# Nanobody variants against a methyltransferase DNA binding domain protein

The target is a bacterial methylated-DNA-[protein]-cysteine S-methyltransferase DNA binding domain-containing protein.

Target sequence: MAKHSDELAQQILTVVDLIPRGQVASYGQVARLAGLPQHARLVGYVLKQLDAGADLPWHRVINSQGKIGLGKLDDDGANVQQQKLLAEGVAVIAGKIDLKKYQWKG

Starting nanobody, numbered sequentially along the chain: EVKLVESGGGLVQPGGSLRLSCAASGFGFIFPRMGWYRQTPGKQRDLVADIRLGGRANYGDSVKGRFTISRDNTKNTVYLQMNSLKPEDTAVYYCAAQDVRKSPSDYWGQGTQVTVSS

Computed backbone of the complex, before any changes:
Amino acid sequence: MAKHSDELAQQILTVVDLIPRGQVASYGQVARLAGLPQHARLVGYVLKQLDAGADLPWHRVINSQGKIGLGKLDDDGANVQQQKLLAEGVAVIAGKIDLKKYQWKG
Amino acid sequence: EVKLVESGGGLVQPGGSLRLSCAASGFGFIFPRMGWYRQTPGKQRDLVADIRLGGRANYGDSVKGRFTISRDNTKNTVYLQMNSLKPEDTAVYYCAAQDVRKSPSDYWGQGTQVTVSS
Repeated sequence: MAKHSDELAQQILTVVDLIPRGQVASYGQVARLAGLPQHARLVGYVLKQLDAGADLPWHRVINSQGKIGLGKLDDDGANVQQQKLLAEGVAVIAGKIDLKKYQWKG
Repeated sequence: EVKLVESGGGLVQPGGSLRLSCAASGFGFIFPRMGWYRQTPGKQRDLVADIRLGGRANYGDSVKGRFTISRDNTKNTVYLQMNSLKPEDTAVYYCAAQDVRKSPSDYWGQGTQVTVSS
């Protein structure tokens, strides 16, 4: 049971791990590249299950409108996704990112 | 609970080869990174090699060109092929991995001794 869902999560997370520093990808983009077109919600589900300290760039995944949506918080209540993106030089303004400038071409 | 079990260590002459294996028990774990570290008494653990879920590998400078890391995701197993071994490679070798759903602490194996001596 859990083994099959882990295989799909591995496919998704392999694609997420390829997103370059300083760039972002949409949930649908990740799903398509993982061979799971139409499964953008599954990408979101997999990423929401991750610990904020997971050693892969989950923070680089955003919605198709350029908005951050992964609500992981640090000990001070600050949004971890936003902090990680800003540390990479990705401008986040009112929770939104300019996809023309930052979207991964993959 | 994750258990990482190393095997393949031993005594080998300089210039020899060994292959280490580390298997993670059970299902429900996804490791974006698995790797090998080594430690001599009184020193910190040093990175030997790690490998990403998709196969991208990173090596410590002292082992580049001599060691090759690989992984089999269907078995949750990581391997370290060690060629052209030198006395300075003598250490306890530890397998380490981080599960995607756990806090930032790595899981560690118990270690396997590699001794390179004539």

Every structure and every change in binding described here is a prediction, and none has been measured.

## Variant 1: G28H/G54R

Two binder glycines receive large side chains. G28, in CDR1, hydrogen-bonds through its backbone to target D6, while G54, in CDR2, grazes target T14. The pair is predicted to destabilize the complex severely, and the starting design remains the incumbent, the best design so far.

The variant cannot be placed on the target with confidence. Glycine fits tight spaces and unusual backbone angles, so crowding or loop strain is plausible, but neither edit can be blamed individually.

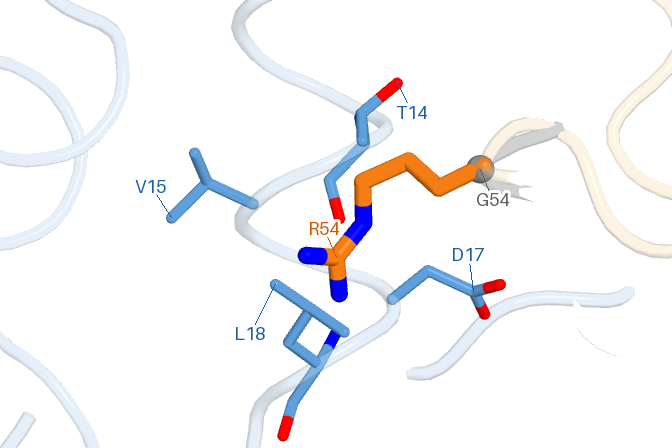
G54R is laid onto the earlier design's pose beside target T14, V15, D17 and L18, with the old side chain gray, the new one orange and target residues blue. Dashes in these pictures mark polar contacts in a single prediction; the text follows the consensus of the predictions, so the two can differ.

## Variant 2: Q98R

Binder Q98, in CDR3, makes only faint contact with target D55. With arginine in its place, predicted affinity falls, and the edit is dropped.

A positive charge near an aspartate looks attractive, yet R98 forms no lasting contact with the target. The longer side chain may be unable to adopt the geometry that a salt bridge requires.

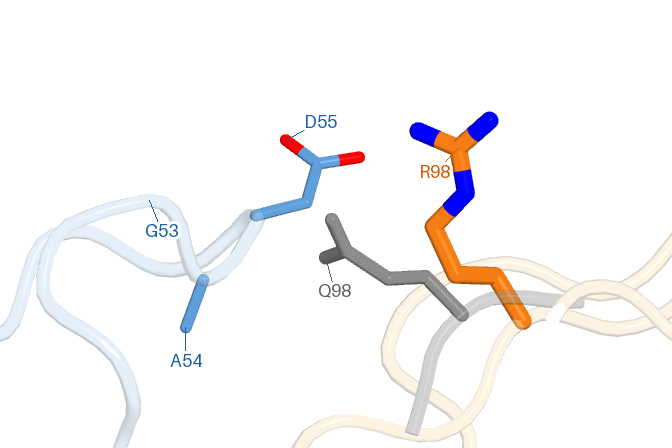
Q98R is shown with target G53, A54 and D55.

## Variant 3: R33H

Histidine replaces binder R33, a CDR1 residue that forms a salt bridge with target D55. The modelled interaction gets weaker, so R33 stays.

H33 still hydrogen-bonds to D55 and rests against it. Elsewhere, binder S103 gains contact with target D51, and binder L53 loses target Q10. Histidine is shorter than arginine and mostly uncharged at neutral pH, so its hydrogen bond is probably a poor substitute for the ion pair.

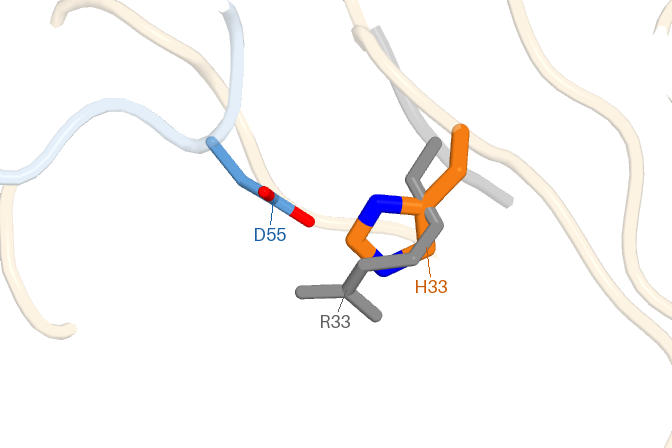
R33H is shown beside target D55.

## Variant 4: F29L

Binder F29, in CDR1, brushes target D6, and here its ring gives way to a smaller, aliphatic leucine. Predicted affinity rises, and this variant becomes the incumbent.

L29 itself only skims target Q10. However, N76 in the binder's framework gains a hydrogen bond to Q10, while binder L53 loses its contact with that residue. The benefit may be indirect, with leucine letting CDR1 and the nearby framework settle differently against the target helix.

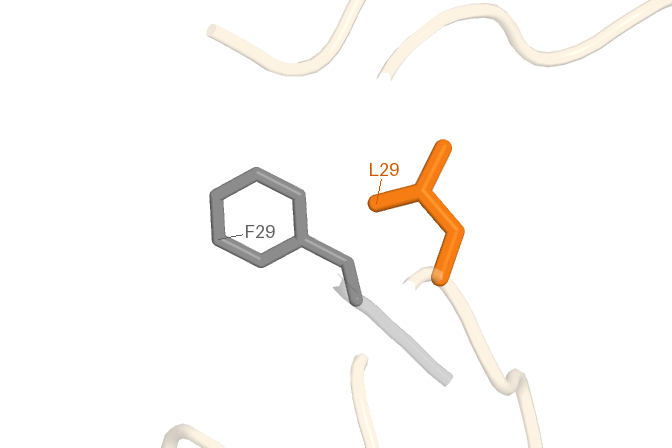
F29L is shown with no target residue near enough to draw.

## Variant 5: P32K

Binder P32, in CDR1, lies against the target loop residues D55 and L56. Changing it to lysine makes the modelled interaction far weaker, and the incumbent stands.

No reliable binding pose emerges, so the lysine's contacts are unknown. Proline restricts the backbone and offers a compact nonpolar surface, and a flexible lysine probably replaces neither feature, even with an acidic residue close by.

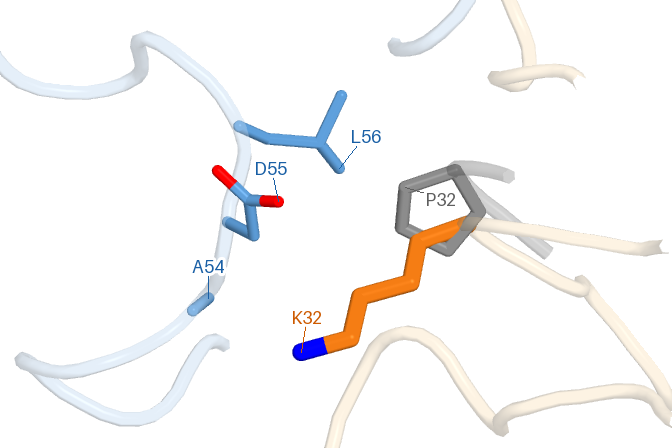
P32K is shown with target A54, D55 and L56.

## Variant 6: A57T

Binder A57, in CDR2, has no persistent contact with the target. Threonine here leaves predicted affinity essentially unchanged and is not carried forward.

T57 does not engage the target either, which suggests that its extra hydroxyl and methyl groups lie outside the interface.

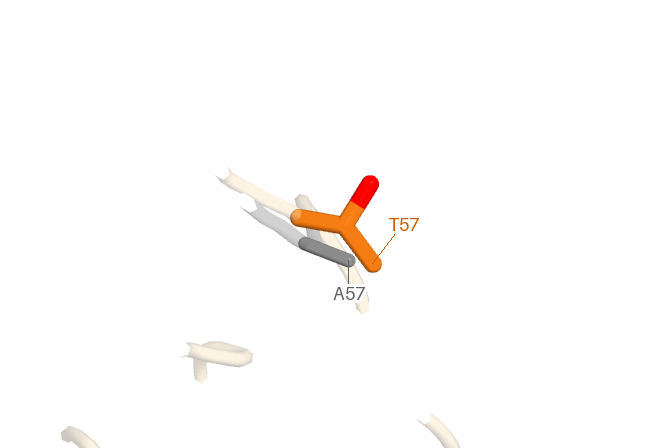
A57T is shown with no target residue within drawing range.

## Variant 7: L53I/G54A

Two neighbours in CDR2 change together. In the incumbent, binder L53 rests on target L13 and T14, and the backbone of binder G54 hydrogen-bonds to target D17. The combination is predicted to stabilize the complex, and both edits join F29L in the new incumbent.

I53 sits against target T14 and D17. Binder A54 keeps the backbone hydrogen bond and adds packing against target D17 and L18. Further away, binder N73 meets target Q10 and binder Q98 meets target D55, while binder I30, P32 and V100 loosen from target L13, D55 and L56, respectively. Isoleucine's branching and alanine's methyl group may fit the helix surface more closely, although their contributions cannot be separated here.

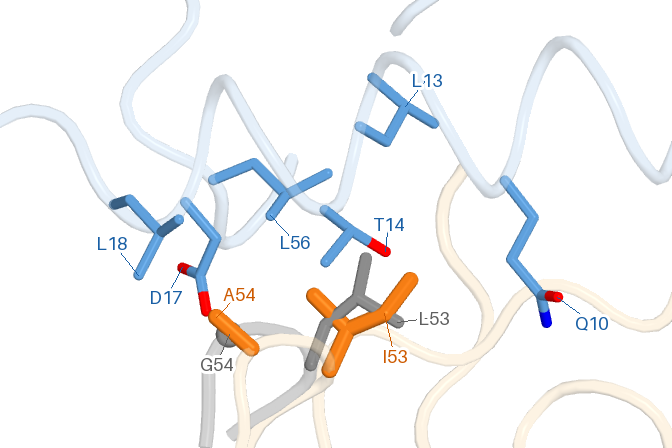
L53I/G54A is shown with target Q10, L13, T14, D17, L18 and L56.

## Variant 8: P32S/A57T

Serine replaces binder P32, which now leans on target L56, and threonine replaces binder A57, which stays clear of the target. Predicted affinity falls steeply, and neither edit is kept.

Neither new residue holds a target contact, and the nanobody shifts. Binder I30 and F31 move against target D6, with F31 also reaching target A9, while the backbone hydrogen bonds from binder A54 to target D17 and from binder N73 to target Q10 disappear. Because A57T alone is neutral in variant 6, losing the proline is the likelier cause.

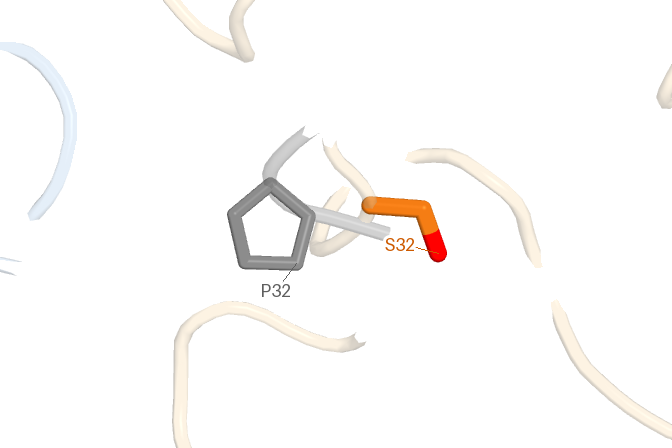
P32S is shown with the old binder laid onto the new pose and no target residue close enough to draw.

## Variant 9: V100L

Binder V100, in CDR3, lightly touches target L13, L50, A54 and L56, and leucine extends it by one carbon. The edit is predicted to destabilize the complex, so valine is retained.

L100 does press against target L13, L50 and L56, and binder I30 regains L13, but the hydrogen bond from binder N76 to target Q10 is lost. Extra bulk on this hydrophobic patch may nudge the rest of the interface out of position.

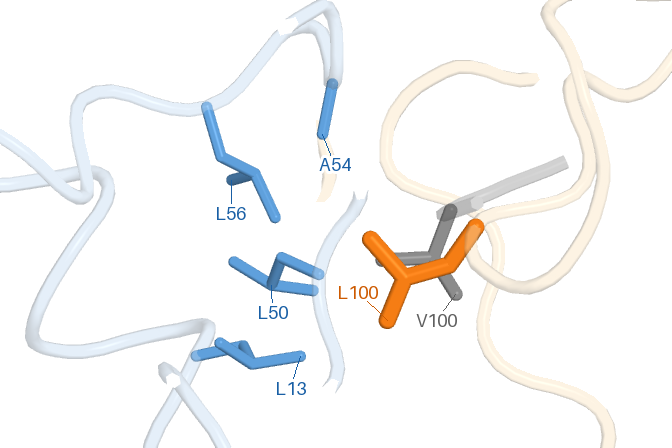
V100L is shown among target L13, L50, A54 and L56.

## Variant 10: A54G/Q98R

Binder A54, which contacts target D17 and L18, returns to glycine, and binder Q98, now lying against target D55, becomes arginine. The modelled interaction gets weaker, and the incumbent is unchanged.

G54 preserves the backbone hydrogen bond to D17 but gives up the alanine's packing, and R98 disengages from the target. Binder I30, P32 and V100 pick up contacts with target L13, D55 and L50, respectively, apparently without making up the difference. Either edit could contribute to the decline.

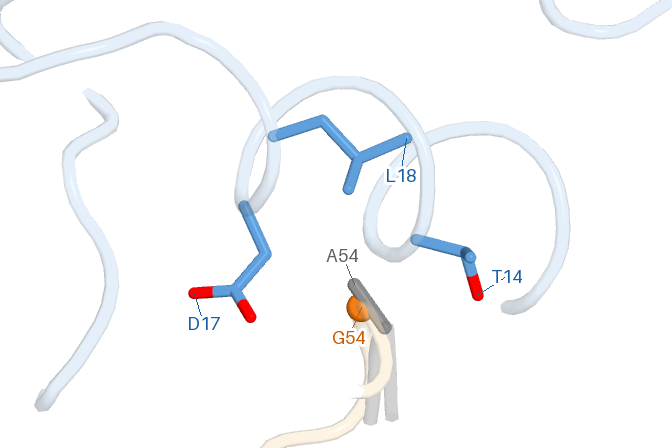
A54G is shown with target T14, D17 and L18.

## Variant 11: F27I

Isoleucine replaces binder F27, a CDR1 residue without a stable partner on the target. Predicted affinity holds about level, and F27 stays.

I27 just reaches target D6, and binder I30 also gains contact there. These peripheral contacts seem to be worth little.

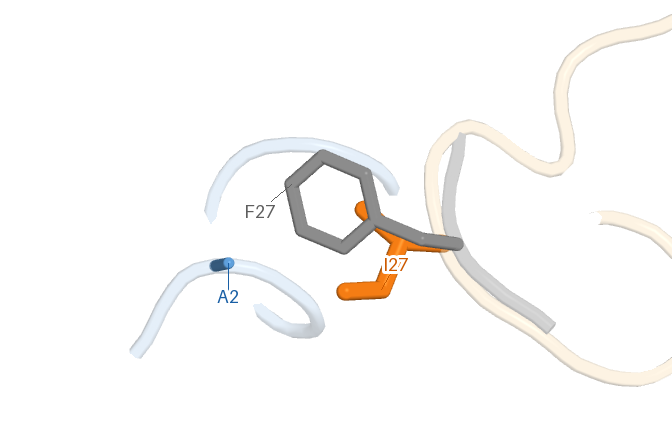
F27I is shown near target A2.

## Variant 12: P32S

Binder P32, whose ring meets target L56, becomes serine with no accompanying edit. The modelled interaction gets much weaker, and the incumbent keeps its proline.

As in variant 8, S32 loses touch with the target, the nanobody moves toward target D6 and A9, and binder A54 and N73 lose their backbone hydrogen bonds to the target helix. P32S is therefore sufficient for a large predicted loss. The proline probably holds CDR1 in a shape on which distant contacts depend.

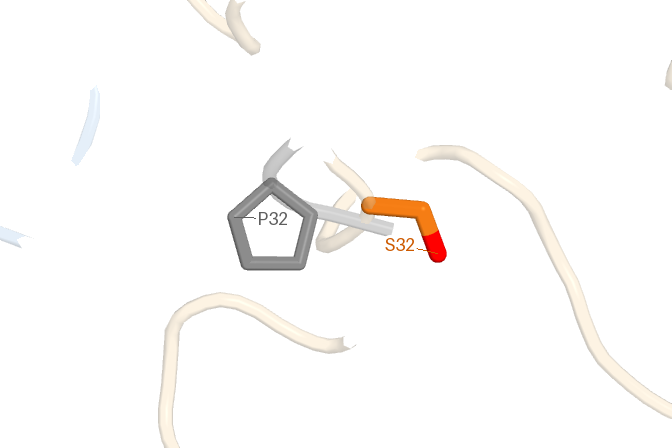
P32S is shown with the old binder superposed on the new pose, and no target residue lies near enough to appear.

## Variant 13: A57T/Q98R

This variant combines threonine at binder A57, away from the interface, with arginine at binder Q98, which contacts target D55. Predicted affinity falls, and both edits are discarded.

Neither T57 nor R98 engages the target. The contacts gained elsewhere in variant 10 reappear, and binder N76 loses its hydrogen bond to target Q10. Given the single edits in variants 2 and 6, Q98R is the probable cause.

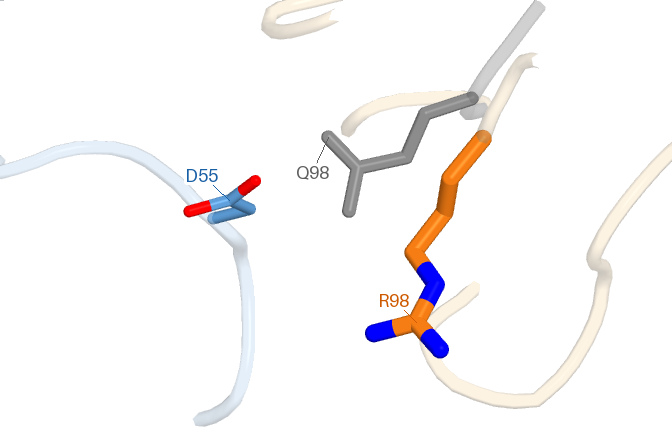
Q98R is shown beside target D55.

## Variant 14: S103T

Binder S103, in CDR3, makes glancing contact with target G53, and threonine keeps its hydroxyl while adding a methyl group. The edit is predicted neither to stabilize nor to destabilize the complex appreciably, so the incumbent stands.

T103 hydrogen-bonds to the backbone of target G53. Such a bond may yield little net gain because both partners could otherwise bond to water.

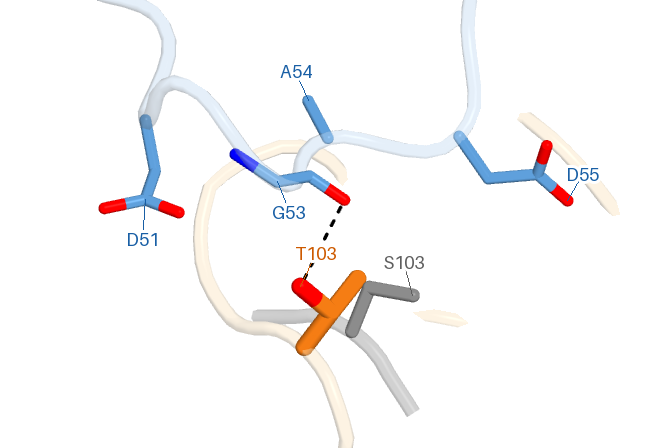
S103T is shown with target D51, G53, A54 and D55.

## Variant 15: I53N

Binder I53, seated against target T14 and D17, becomes asparagine, which is similar in size but polar. Predicted affinity falls sharply, and I53 is retained.

The prediction gives no trustworthy arrangement of the complex. A reasonable inference is that this part of the helix needs a nonpolar partner, since burying an amide is costly unless its hydrogen bonds are satisfied.

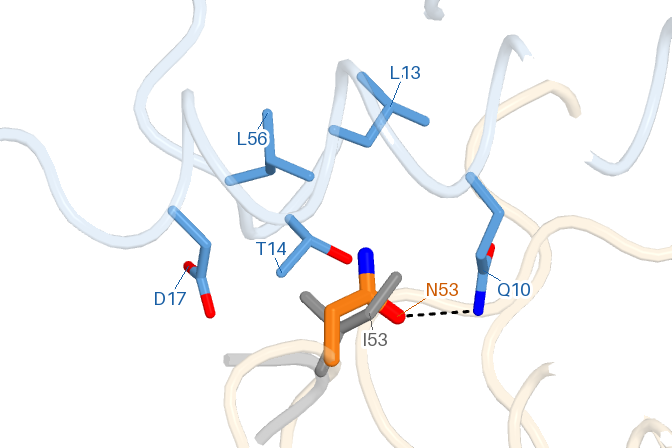
I53N is shown with target Q10, L13, T14, D17 and L56.

## Variant 16: P32E

Glutamate takes the place of binder P32, next to target L56. The edit is predicted to destabilize the complex, though less severely than lysine or serine, and it is not adopted.

E32 lies along target A54, D55 and L56 and hydrogen-bonds to the backbone of D55 and L56. Binder I30, I53 and V100 all gain contact with target L13, but binder I53, N76 and Q98 lose their links to target T14, Q10 and D55, respectively. The new hydrogen bonds may partly offset the loss of proline's rigidity.

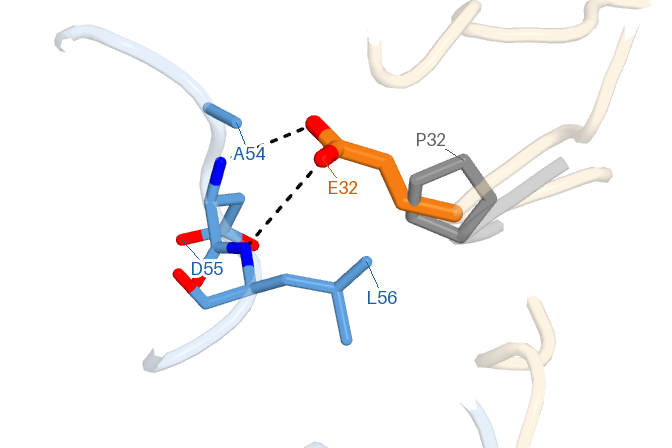
P32E is shown with target A54, D55 and L56.

## Variant 17: I53Y

Tyrosine puts an aromatic ring at binder I53, which rests on target T14 and D17. The modelled interaction gets far weaker, and the incumbent stays.

No dependable pose is found, so contacts cannot explain the result. The ring may be too large for the space between CDR2 and the target helix. Together with I53N, this suggests that both size and polarity matter here.

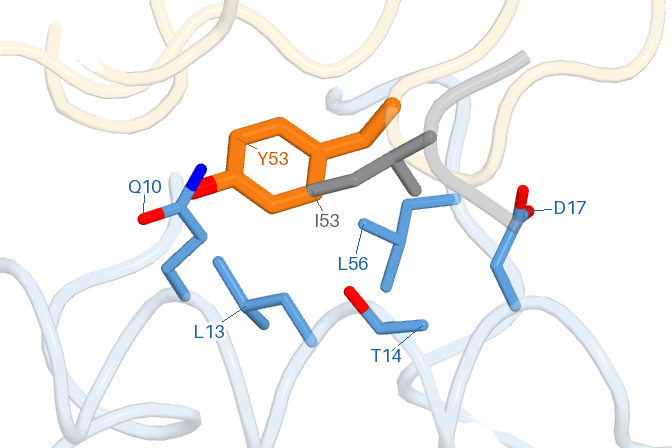
I53Y is shown with target Q10, L13, T14, D17 and L56.

## The final design and what the predictions favor

The best design is variant 7, which carries F29L/L53I/G54A and has a much higher predicted affinity than the start. Its interface is modelled with confidence.

Final sequence: EVKLVESGGGLVQPGGSLRLSCAASGFGLIFPRMGWYRQTPGKQRDLVADIRIAGRANYGDSVKGRFTISRDNTKNTVYLQMNSLKPEDTAVYYCAAQDVRKSPSDYWGQGTQVTVSS

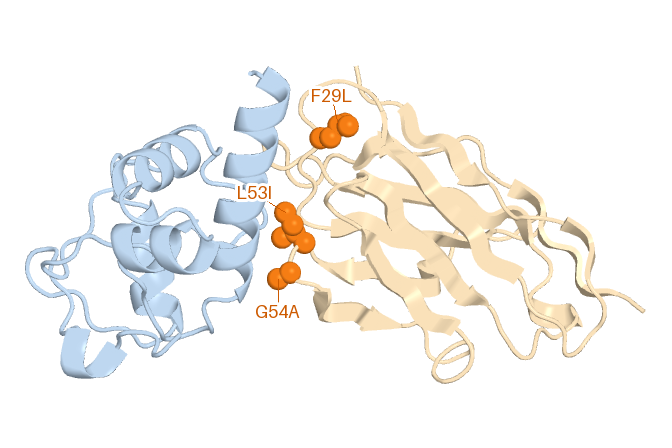
The whole final complex is shown with the target pale blue, the binder pale orange and the side chains that differ from the start as orange spheres.

The predictions favor a binder that spans the target's helical surface from A9 to L18 and its loop at D55 and L56. Arginines supply the charge pairing: binder R33 meets target D55, where histidine serves less well, and binder R52, never edited here, bridges target D17 and D55. Along the helix, compact nonpolar side chains are favored, with binder I30 at target A9 and the binder pair I53 and A54 against target T14, D17 and L18. The framework asparagines N73 and N76 hydrogen-bond to target Q10, and leucine is preferred to phenylalanine at nearby binder position 29. Facing the target loop, the binder does best with proline at 32, glutamine at 98 and valine at 100.

The predictions argue most strongly against replacing binder P32, putting asparagine or tyrosine at 53, or combining G28H with G54R. They also disfavor arginine at 98 and leucine at 100, while the edits tried at 27, 57 and 103 make little difference. Against this target, they favor preserving loop shape and a close fit across the whole interface over adding contacts at any single position.